A tyrosine on one of its helices marked the binding site of the target, a DUF1844 domain-containing protein from a Planctomycetota bacterium. Threonines and glutamines lay nearby, flanked by loops carrying prolines. The binder was a nanobody, numbered here sequentially along its chain rather than by an antibody scheme. Every structure and binding outcome below came from prediction, and none was measured.

Target sequence: MSDEQQIPEASFLTVVYTLATQAMIALGEIPNPMTGKTAMDPRQARWHIDSLLIIRDKTRGNLTEEEEQGLANALSQVQLTYVEKTRNTATPVPDAETTPDDDGSEEANE

Starting nanobody: QVQLVESGGGSVQAGGSLRLSCAASGRTSSTYYMAWFRQAPGKERENVAVINLILGSTYYAESVKGRFTISRDNAKNTVYLQMNSLKPEDTAVYYCAAQKISYDGGRVSLSPWYWGQGTQVTVSS

This is the structural model for those sequences.
């Protein structure tokens, strides 16, 4: 039986992981605490991912190795999840039930 | 590993107010959400209010918006539920609950809810 995992007090990585958690909630990977259900809100997810990217850019060259790795890991998790979860919102070729006349909203590009 | 103890329940007439307290002890670091749930006889347990202990944001069930307020005292690891304008349908056992954030291998997740033992609230007409 492994020992307990402790999340540090307020720290750089606590901020990073808080933003990542909110992104994962918005991506439907972590249930909404009020309903116990998952729901997609890609705009909210993007907001939190963009916040992490801003933090990365603003802290470049000023992070410990552990902080850099934690930020990189969190970004990898949320960005990969974002791509996977939003794949269905861009349908340039319709699936069996839809037509291709959805105009202007598209995530799939290439 | 987290122990949650509710207090402040009791009986009150409709229109009255009560304030519930939930003291958290044990391994409370990494607690991300605390919440109040309630369960009336013969009904499913329902979420009433949630507070994010890191961000400070709050969420409420529609049935209690404007009447109930969740708040916290970070110095004592205590969360409160102020219940105003109480109605007979608010009669229930109220449970405090907590969720922890985990960063296993750089991956974020939330624990299942940890539960207190509950405190009875009775609102008579």
């Amino acid at each position: 039986m492994s020992d307990e995992q402790q999340i540090p007090e307020a720290s750089f990585l606590t901020v990073v992981y808080t933003l990542a958690t909110q992104a994962m909630i918005a991506l439907g990977e972590i249930p909404n605490p009020m309903t116990g259900k998952t729901a997609m809100d890609p705009r909210q997810a993007r907001w939190h991912i963009d916040s992490l990217l801003i933090i990365r850019d603003k802290t470049r060259g000023n992070l410990t190795e552990e902080e850099e790795q934690g930020l990189a890991n969190a970004l990898s998790q949320v960005q990969l999840t974002y791509v996977e979860k939003t794949r269905n919102t861009a349908t340039p070729v319709p699936d069996a039930e839809t037509t291709p006349d959805d105009d202007g909203s598209e995530e799939a590009n290439e | 590993q987290v122990q949650l103890v509710e207090s402040g329940g009791g009986s009150v007439q409709a229109g009255g107010s009560l304030r519930l307290s939930c003291a958290a002890s044990g391994r409370t670091s990494s607690t991300y959400y605390m919440a109040w749930f309630r369960q009336a006889p013969g009904k499913e347990r329902e979420n009433v209010a949630v507070i994010n202990l890191i961000l400070g944001s709050t969420y409420y069930a529609e049935s209690v918006k404007g009447r109930f307020t969740i708040s916290r005292d970070n110095a004592k690891n205590t969360v409160y539920l102020q219940m105003n304008s109480l109605k007979p349908e608010d009669t229930a056992v109220y449970y405090c609950a907590a969720q922890k954030i985990s960063y296993d291998g750089g991956r974020v997740s939330l624990s299942p809810w940890y539960w207190g033992q509950g405190t009875q609230v009775t609102v008579s007409s």

In the starting model, the nanobody's CDR3 lay against the target's Tyr17, Ala20, Thr21, Ile30 and Gln77. CDR1 and CDR2 covered the target's Thr18 and Gln22, while side chains from all three CDRs and the framework gathered around its Pro33 and Met34 loop. All mutations were in the nanobody, and each variant was compared with the baseline, the best design up to that point.

With Val108Ile applied in CDR3, binding to the target was predicted to be reduced. Valine had packed against the target's Tyr17 and Ala20, with its backbone hydrogen-bonded to Gln77. Isoleucine kept all of this and also pressed on Thr21 and Gln77. The added contact brought no benefit, perhaps because the extra carbon crowded a snug space.

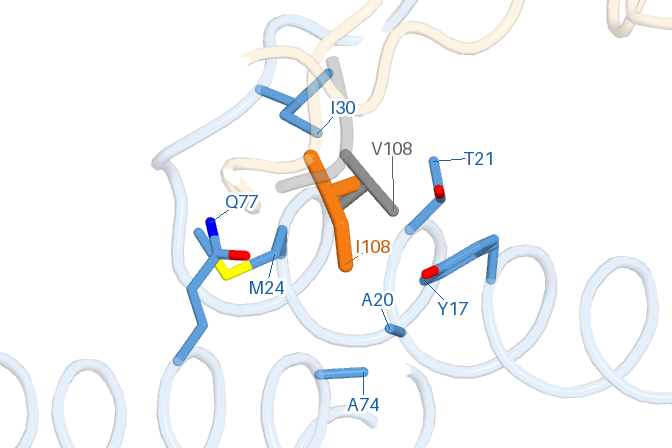
Val108Ile near the target's Tyr17, Ala20, Thr21 and Gln77, with the old side chain in gray, the new one in orange and target residues in blue. Only one of the repeated predictions is pictured each time, with dashes for its possible hydrogen bonds; the text counts only contacts that most of the models share.

When it came to Tyr103Arg, also in CDR3, predicted binding got better. The tyrosine had only packed against the target's Tyr17, whereas arginine both packed there and formed a hydrogen bond, a plausible source of the gain. Nearby, the nanobody's Val108 took over contact with the target's Thr21 from Ile101. This variant became the baseline.

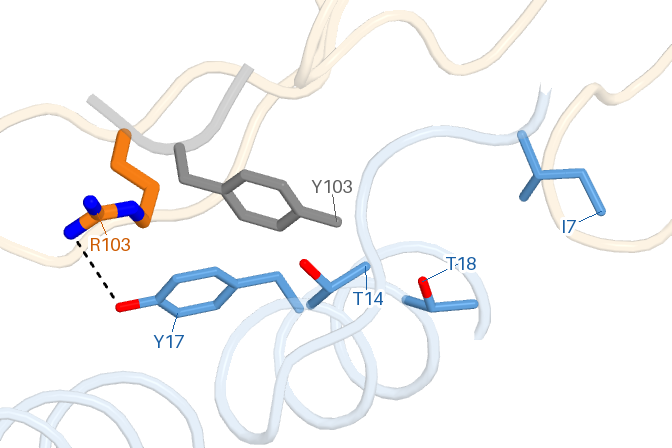
Tyr103Arg with the target's Thr14, Tyr17 and Thr18.

Applied to the baseline, Arg107Gln was predicted to be binding-neutral. Either side chain at this CDR3 position rested against the target's Gln77, so the positive charge seemed to add little. Arginine was retained.

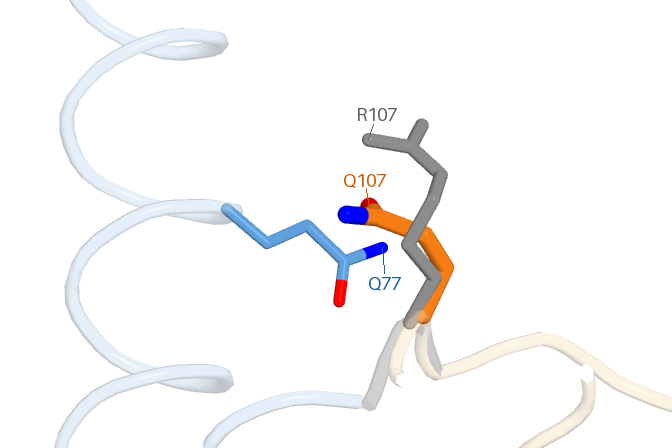
Arg107Gln beside the target's Gln77.

With Val108Ile applied again, now alongside Arg103, predicted binding was reduced. Isoleucine kept the backbone hydrogen bond to the target's Gln77 and the contact with Thr21, but left Tyr17 and leaned on Ala74 and Gln77. In CDR2, Leu53 gained contact with the target's Ile7 and Ile54 with Thr18, without making up the difference. A second setback suggested that the larger side chain fitted poorly, and valine stayed.

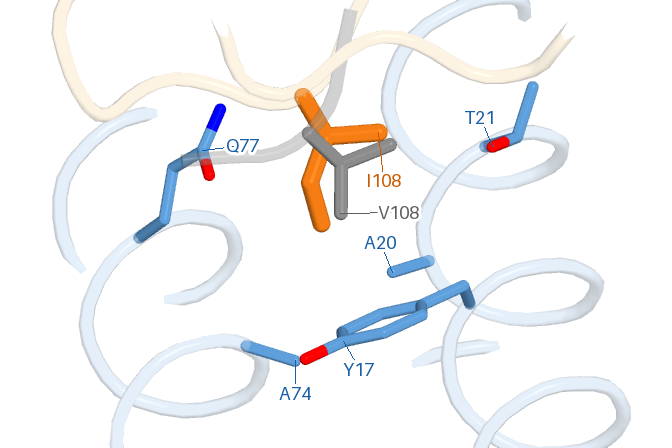
Val108Ile among the target's Tyr17, Thr21, Ala74 and Gln77.

As for Gly105Thr, predicted binding stayed about where it was. Neither residue at this CDR3 position made a lasting contact with the target. The loop apparently had room for a side chain but no use for it, and the baseline was unchanged.

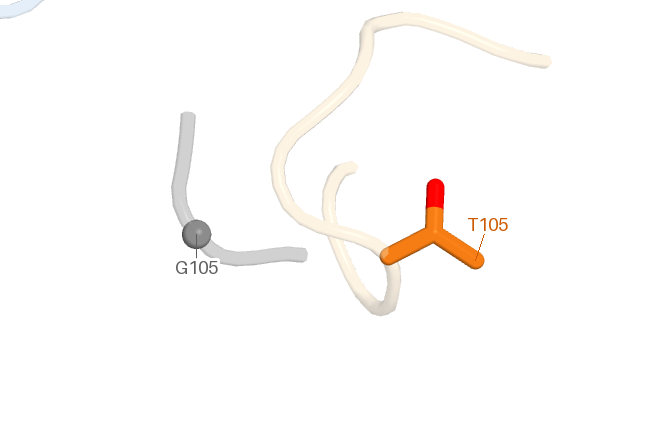
Gly105Thr, with the old binder laid onto the new pose and no target residue close enough to draw.

Applied to the baseline, Val50Tyr strongly disfavored binding in the model. Valine in CDR2 had packed against the target's Pro33 and Met34. Tyrosine did so too and added a hydrogen bond to the target's Asn32, but the nanobody's Tyr32 lost contact with the target's Thr18. The rigid ring may have wedged the partners out of alignment, at a cost the new bond could not repay. The variant was dropped.

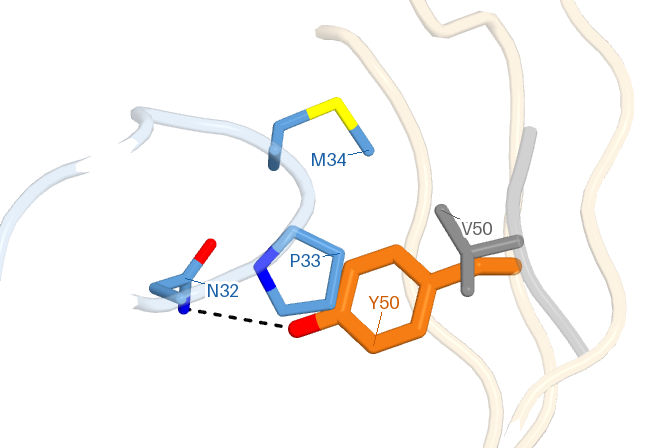
Val50Tyr against the target's Asn32, Pro33 and Met34.

With Tyr32Ile, Leu53Arg and Leu110Gln applied together, predicted binding was sharply reduced, and the nanobody could no longer be placed reliably. In the baseline, Tyr32 in CDR1 had packed on the target's Thr18 and Thr21 and hydrogen-bonded to Gln22. Leu53 had grazed the target's Ile7 and Pro8, and Leu110 in CDR3 had covered Thr21 and Ile30. Putting charged or polar groups against those largely nonpolar surfaces could have been costly, but no single mutation could be blamed. The set was discarded.

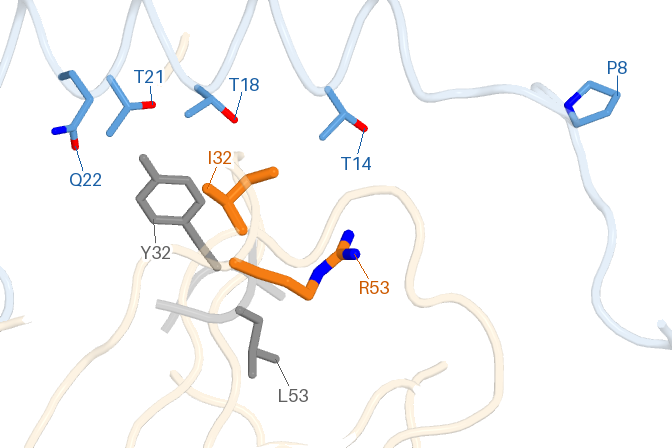
Tyr32Ile and Leu53Arg with the target's Pro8, Thr18, Thr21 and Gln22.

When it came to Tyr32Phe, predicted binding got worse. The ring still packed against the target's Thr18 and Thr21, but without a hydroxyl it lost the hydrogen bond to Gln22. That bond probably mattered in this baseline, which kept its tyrosine.

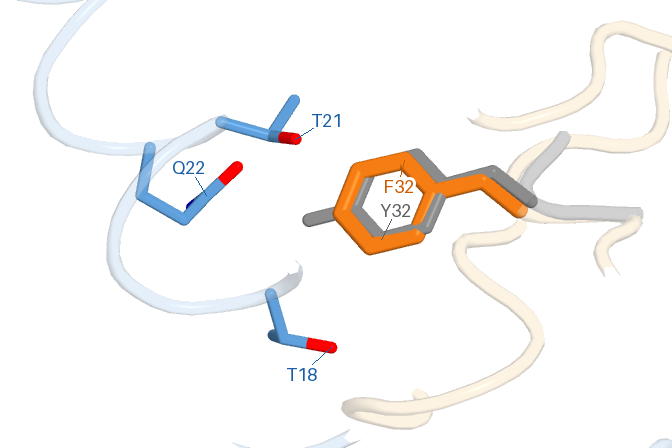
Tyr32Phe next to the target's Thr18, Thr21 and Gln22.

Applied to the baseline, Val108His was predicted to disfavor binding heavily. Valine had sat against the target's Tyr17 and Thr21, with its backbone bonded to Gln77, whereas histidine yielded no trustworthy complex. A bulkier, polar ring presumably could not fit where even isoleucine had done poorly, and it was not kept.

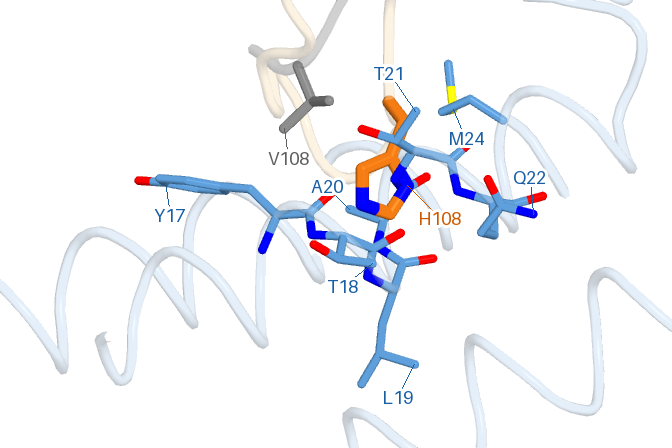
Val108His laid onto the earlier design's pose, near the target's Tyr17, Ala20, Thr21 and Met24.

With Ile54Val, Ser111Leu and Trp113His applied together, predicted binding was greatly reduced, and the binding arrangement became uncertain. Ile54 had by then been resting on the target's Pro8. In CDR3, Trp113 had packed on the target's Pro33, while Ser111 had made no consistent contact. Aromatic rings pack well against proline, so shrinking the tryptophan was one possible cause, though the effects could not be separated. The baseline stood.

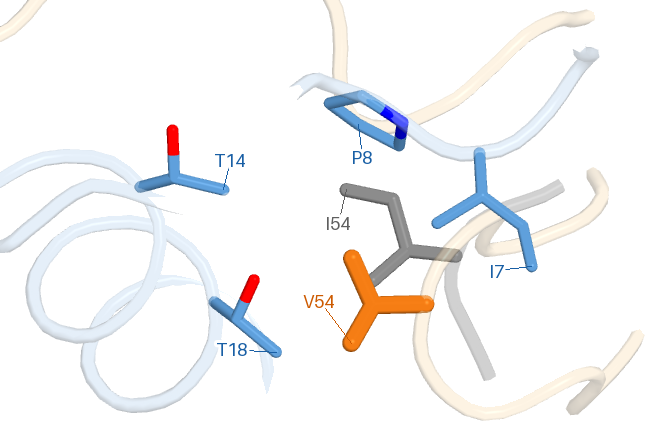
Ile54Val with the target's Ile7, Pro8, Thr14 and Thr18.

In the case of Ile54Asp, predicted binding got much worse. Isoleucine had offered a hydrocarbon surface to the target's Pro8, and with aspartate the model found no dependable placement. A carboxylate is costly to shield from water without a compensating partner, which probably made it a poor match for this patch. It was rejected.

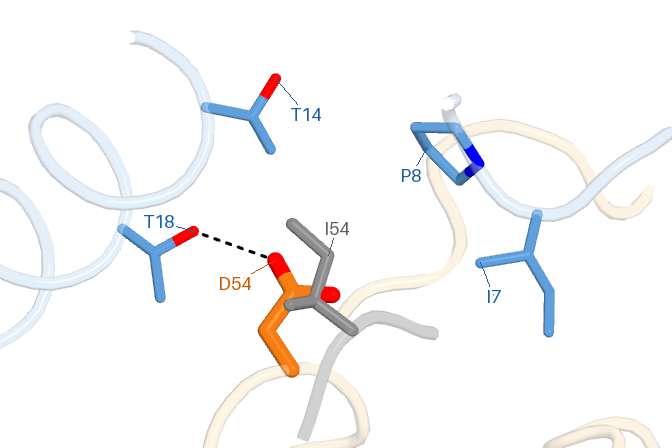
Ile54Asp near the target's Ile7, Pro8, Thr14 and Thr18.

Applied to the baseline, Val50Met favored binding in the model. Methionine packed against the same target residues as valine, Pro33 and Met34, and the nanobody's Tyr33 gained a hydrogen bond to the target's Gln22. Being slim and flexible, methionine may have filled the space more fully without the disruption seen with tyrosine. This variant became the baseline.

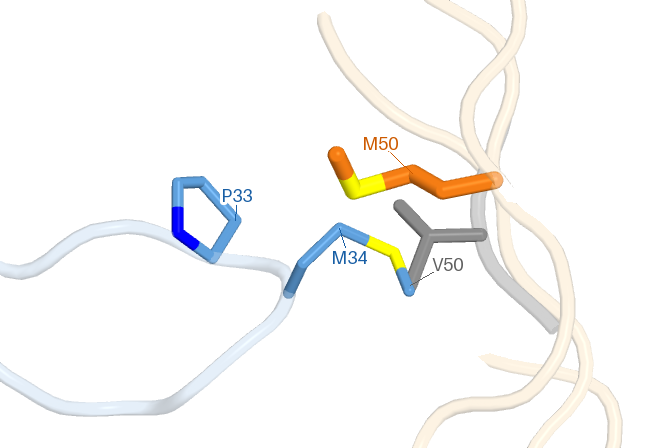
Val50Met against the target's Pro33 and Met34.

With Tyr32Ile, Ile54Val and Arg103Leu applied together, predicted binding was enhanced. Ile32 kept contact with the target's Thr18 but gave up Thr21 and the hydrogen bond to Gln22. Val54 touched Thr18 as well as Pro8, and Leu103 packed on Tyr17 without arginine's hydrogen bond. Elsewhere, the nanobody's Ser29 formed a backbone-to-backbone hydrogen bond with the target's Glu9, and its framework Asn77 bonded to the backbone of the target's Ile7.

This closer hold on the target's N-terminal stretch may have outweighed the losses, and the bond acquired by the nanobody's Tyr33 may have made the Tyr32 hydroxyl dispensable. No single mutation could be credited, although Tyr32Ile and Ile54Val were evidently workable despite their earlier appearances in unfavorable sets. All three entered the baseline.

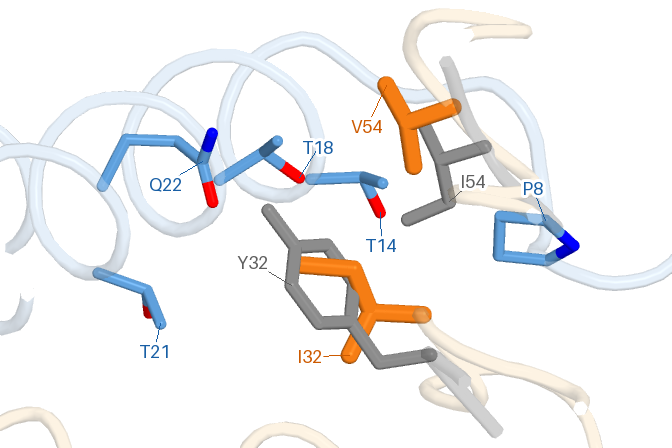
Ile54Val and Tyr32Ile with the target's Pro8, Thr18, Thr21 and Gln22.

When it came to Val108Gly, predicted binding got far worse. Packing on the target's Tyr17 and Ala20 vanished along with the backbone bond to Gln77, and glycine merely brushed Thr21, Met24 and Ile30. The nanobody's Val54, Tyr59 and Arg107 found new contacts, but its Ser29 lost the bond to the target's Glu9. Removing the side chain seemed to loosen CDR3 and shift the wider interface, so valine remained.

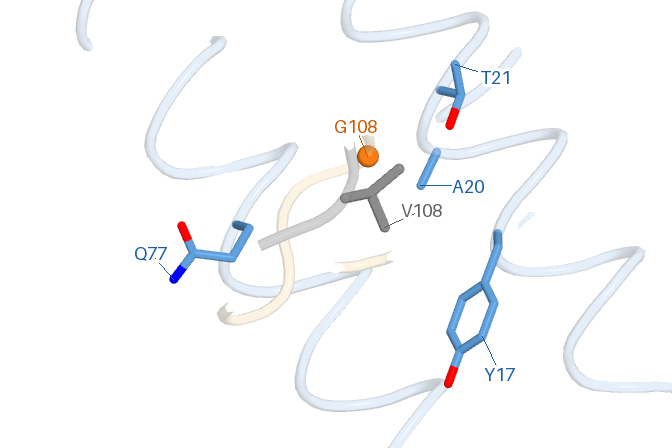
Val108Gly with the target's Tyr17, Ala20, Thr21 and Gln77.

Applied to the baseline, Tyr59Phe left predicted binding essentially unchanged. Both rings at this CDR2 position packed against the target's Met34, suggesting that the hydroxyl contributed little. Tyrosine was kept.

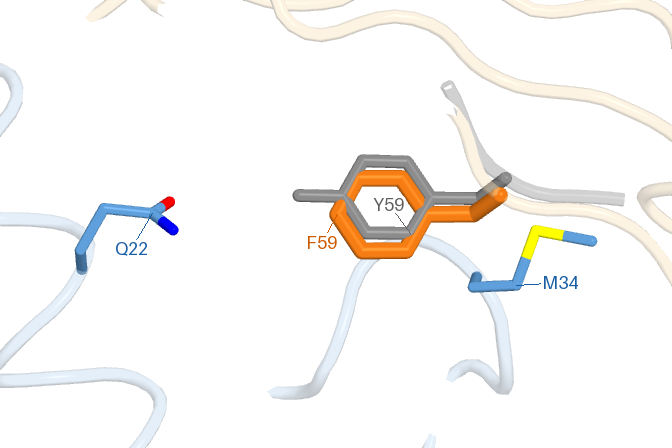
Tyr59Phe with the target's Gln22 and Met34.

With Leu53Phe applied, predicted binding was reduced. Leucine had packed against the target's Ile7 and Pro8, but phenylalanine reached only Pro8, and the bond between the nanobody's Ser29 and the target's Glu9 disappeared. The broader ring may have nudged the N-terminal stretch away. The mutation was not adopted.

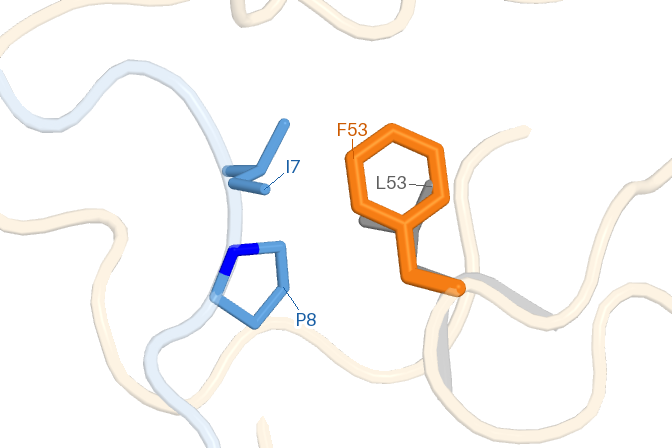
Leu53Phe beside the target's Ile7 and Pro8.

The best design overall therefore carried Tyr32Ile, Val50Met, Ile54Val and Tyr103Leu, the last reached by way of arginine. It was predicted to bind far better than the starting nanobody, with a confidently modelled interface.

Final nanobody: QVQLVESGGGSVQAGGSLRLSCAASGRTSSTIYMAWFRQAPGKERENVAMINLVLGSTYYAESVKGRFTISRDNAKNTVYLQMNSLKPEDTAVYYCAAQKISLDGGRVSLSPWYWGQGTQVTVSS

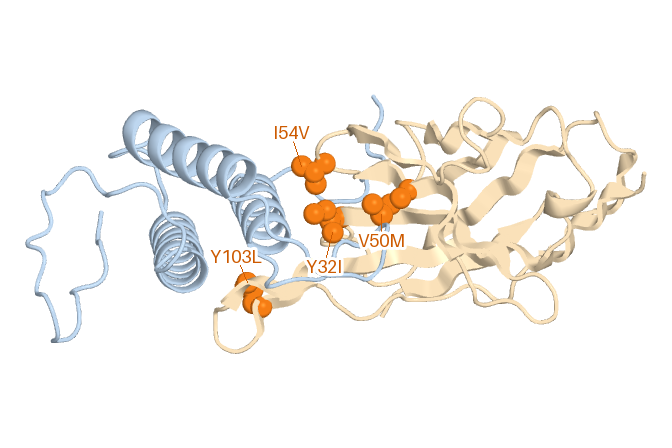
The whole final complex, with the target in pale blue, the binder in pale orange and side chains that differ from the start as orange spheres.

Taken together, the predictions favored compact nonpolar packing supported by hydrogen bonds, many involving backbone atoms. Against the target's helices, the clearest preference was for valine at nanobody position 108, packed on Tyr17 and Ala20 with its backbone bonded to Gln77. Isoleucine, histidine and glycine all fared worse. The target's Tyr17 also accepted arginine or, in combination, leucine at position 103. Its Gln22 appeared to want a hydrogen-bond partner, supplied by the nanobody's Tyr32 or later Tyr33.

At the target's Pro33 and Met34, the predictions favored a flexible methionine at position 50 and an aromatic ring, with or without a hydroxyl, served at 59. The nanobody's Asn47, Leu55, Leu110 and Trp113 also carried the interface, though none was tested alone. Around the target's Ile7, Pro8 and Thr18, aliphatic side chains at 32, 53 and 54 suited the best design, alongside bonds to the target's backbone from Ser29, Arg72 and Asn77. The substitutions tried at 105 and 107 mattered little. The predictions argued for avoiding aromatic bulk at 50 and 53, a negative charge at 54, and either enlarging or removing the side chain at 108.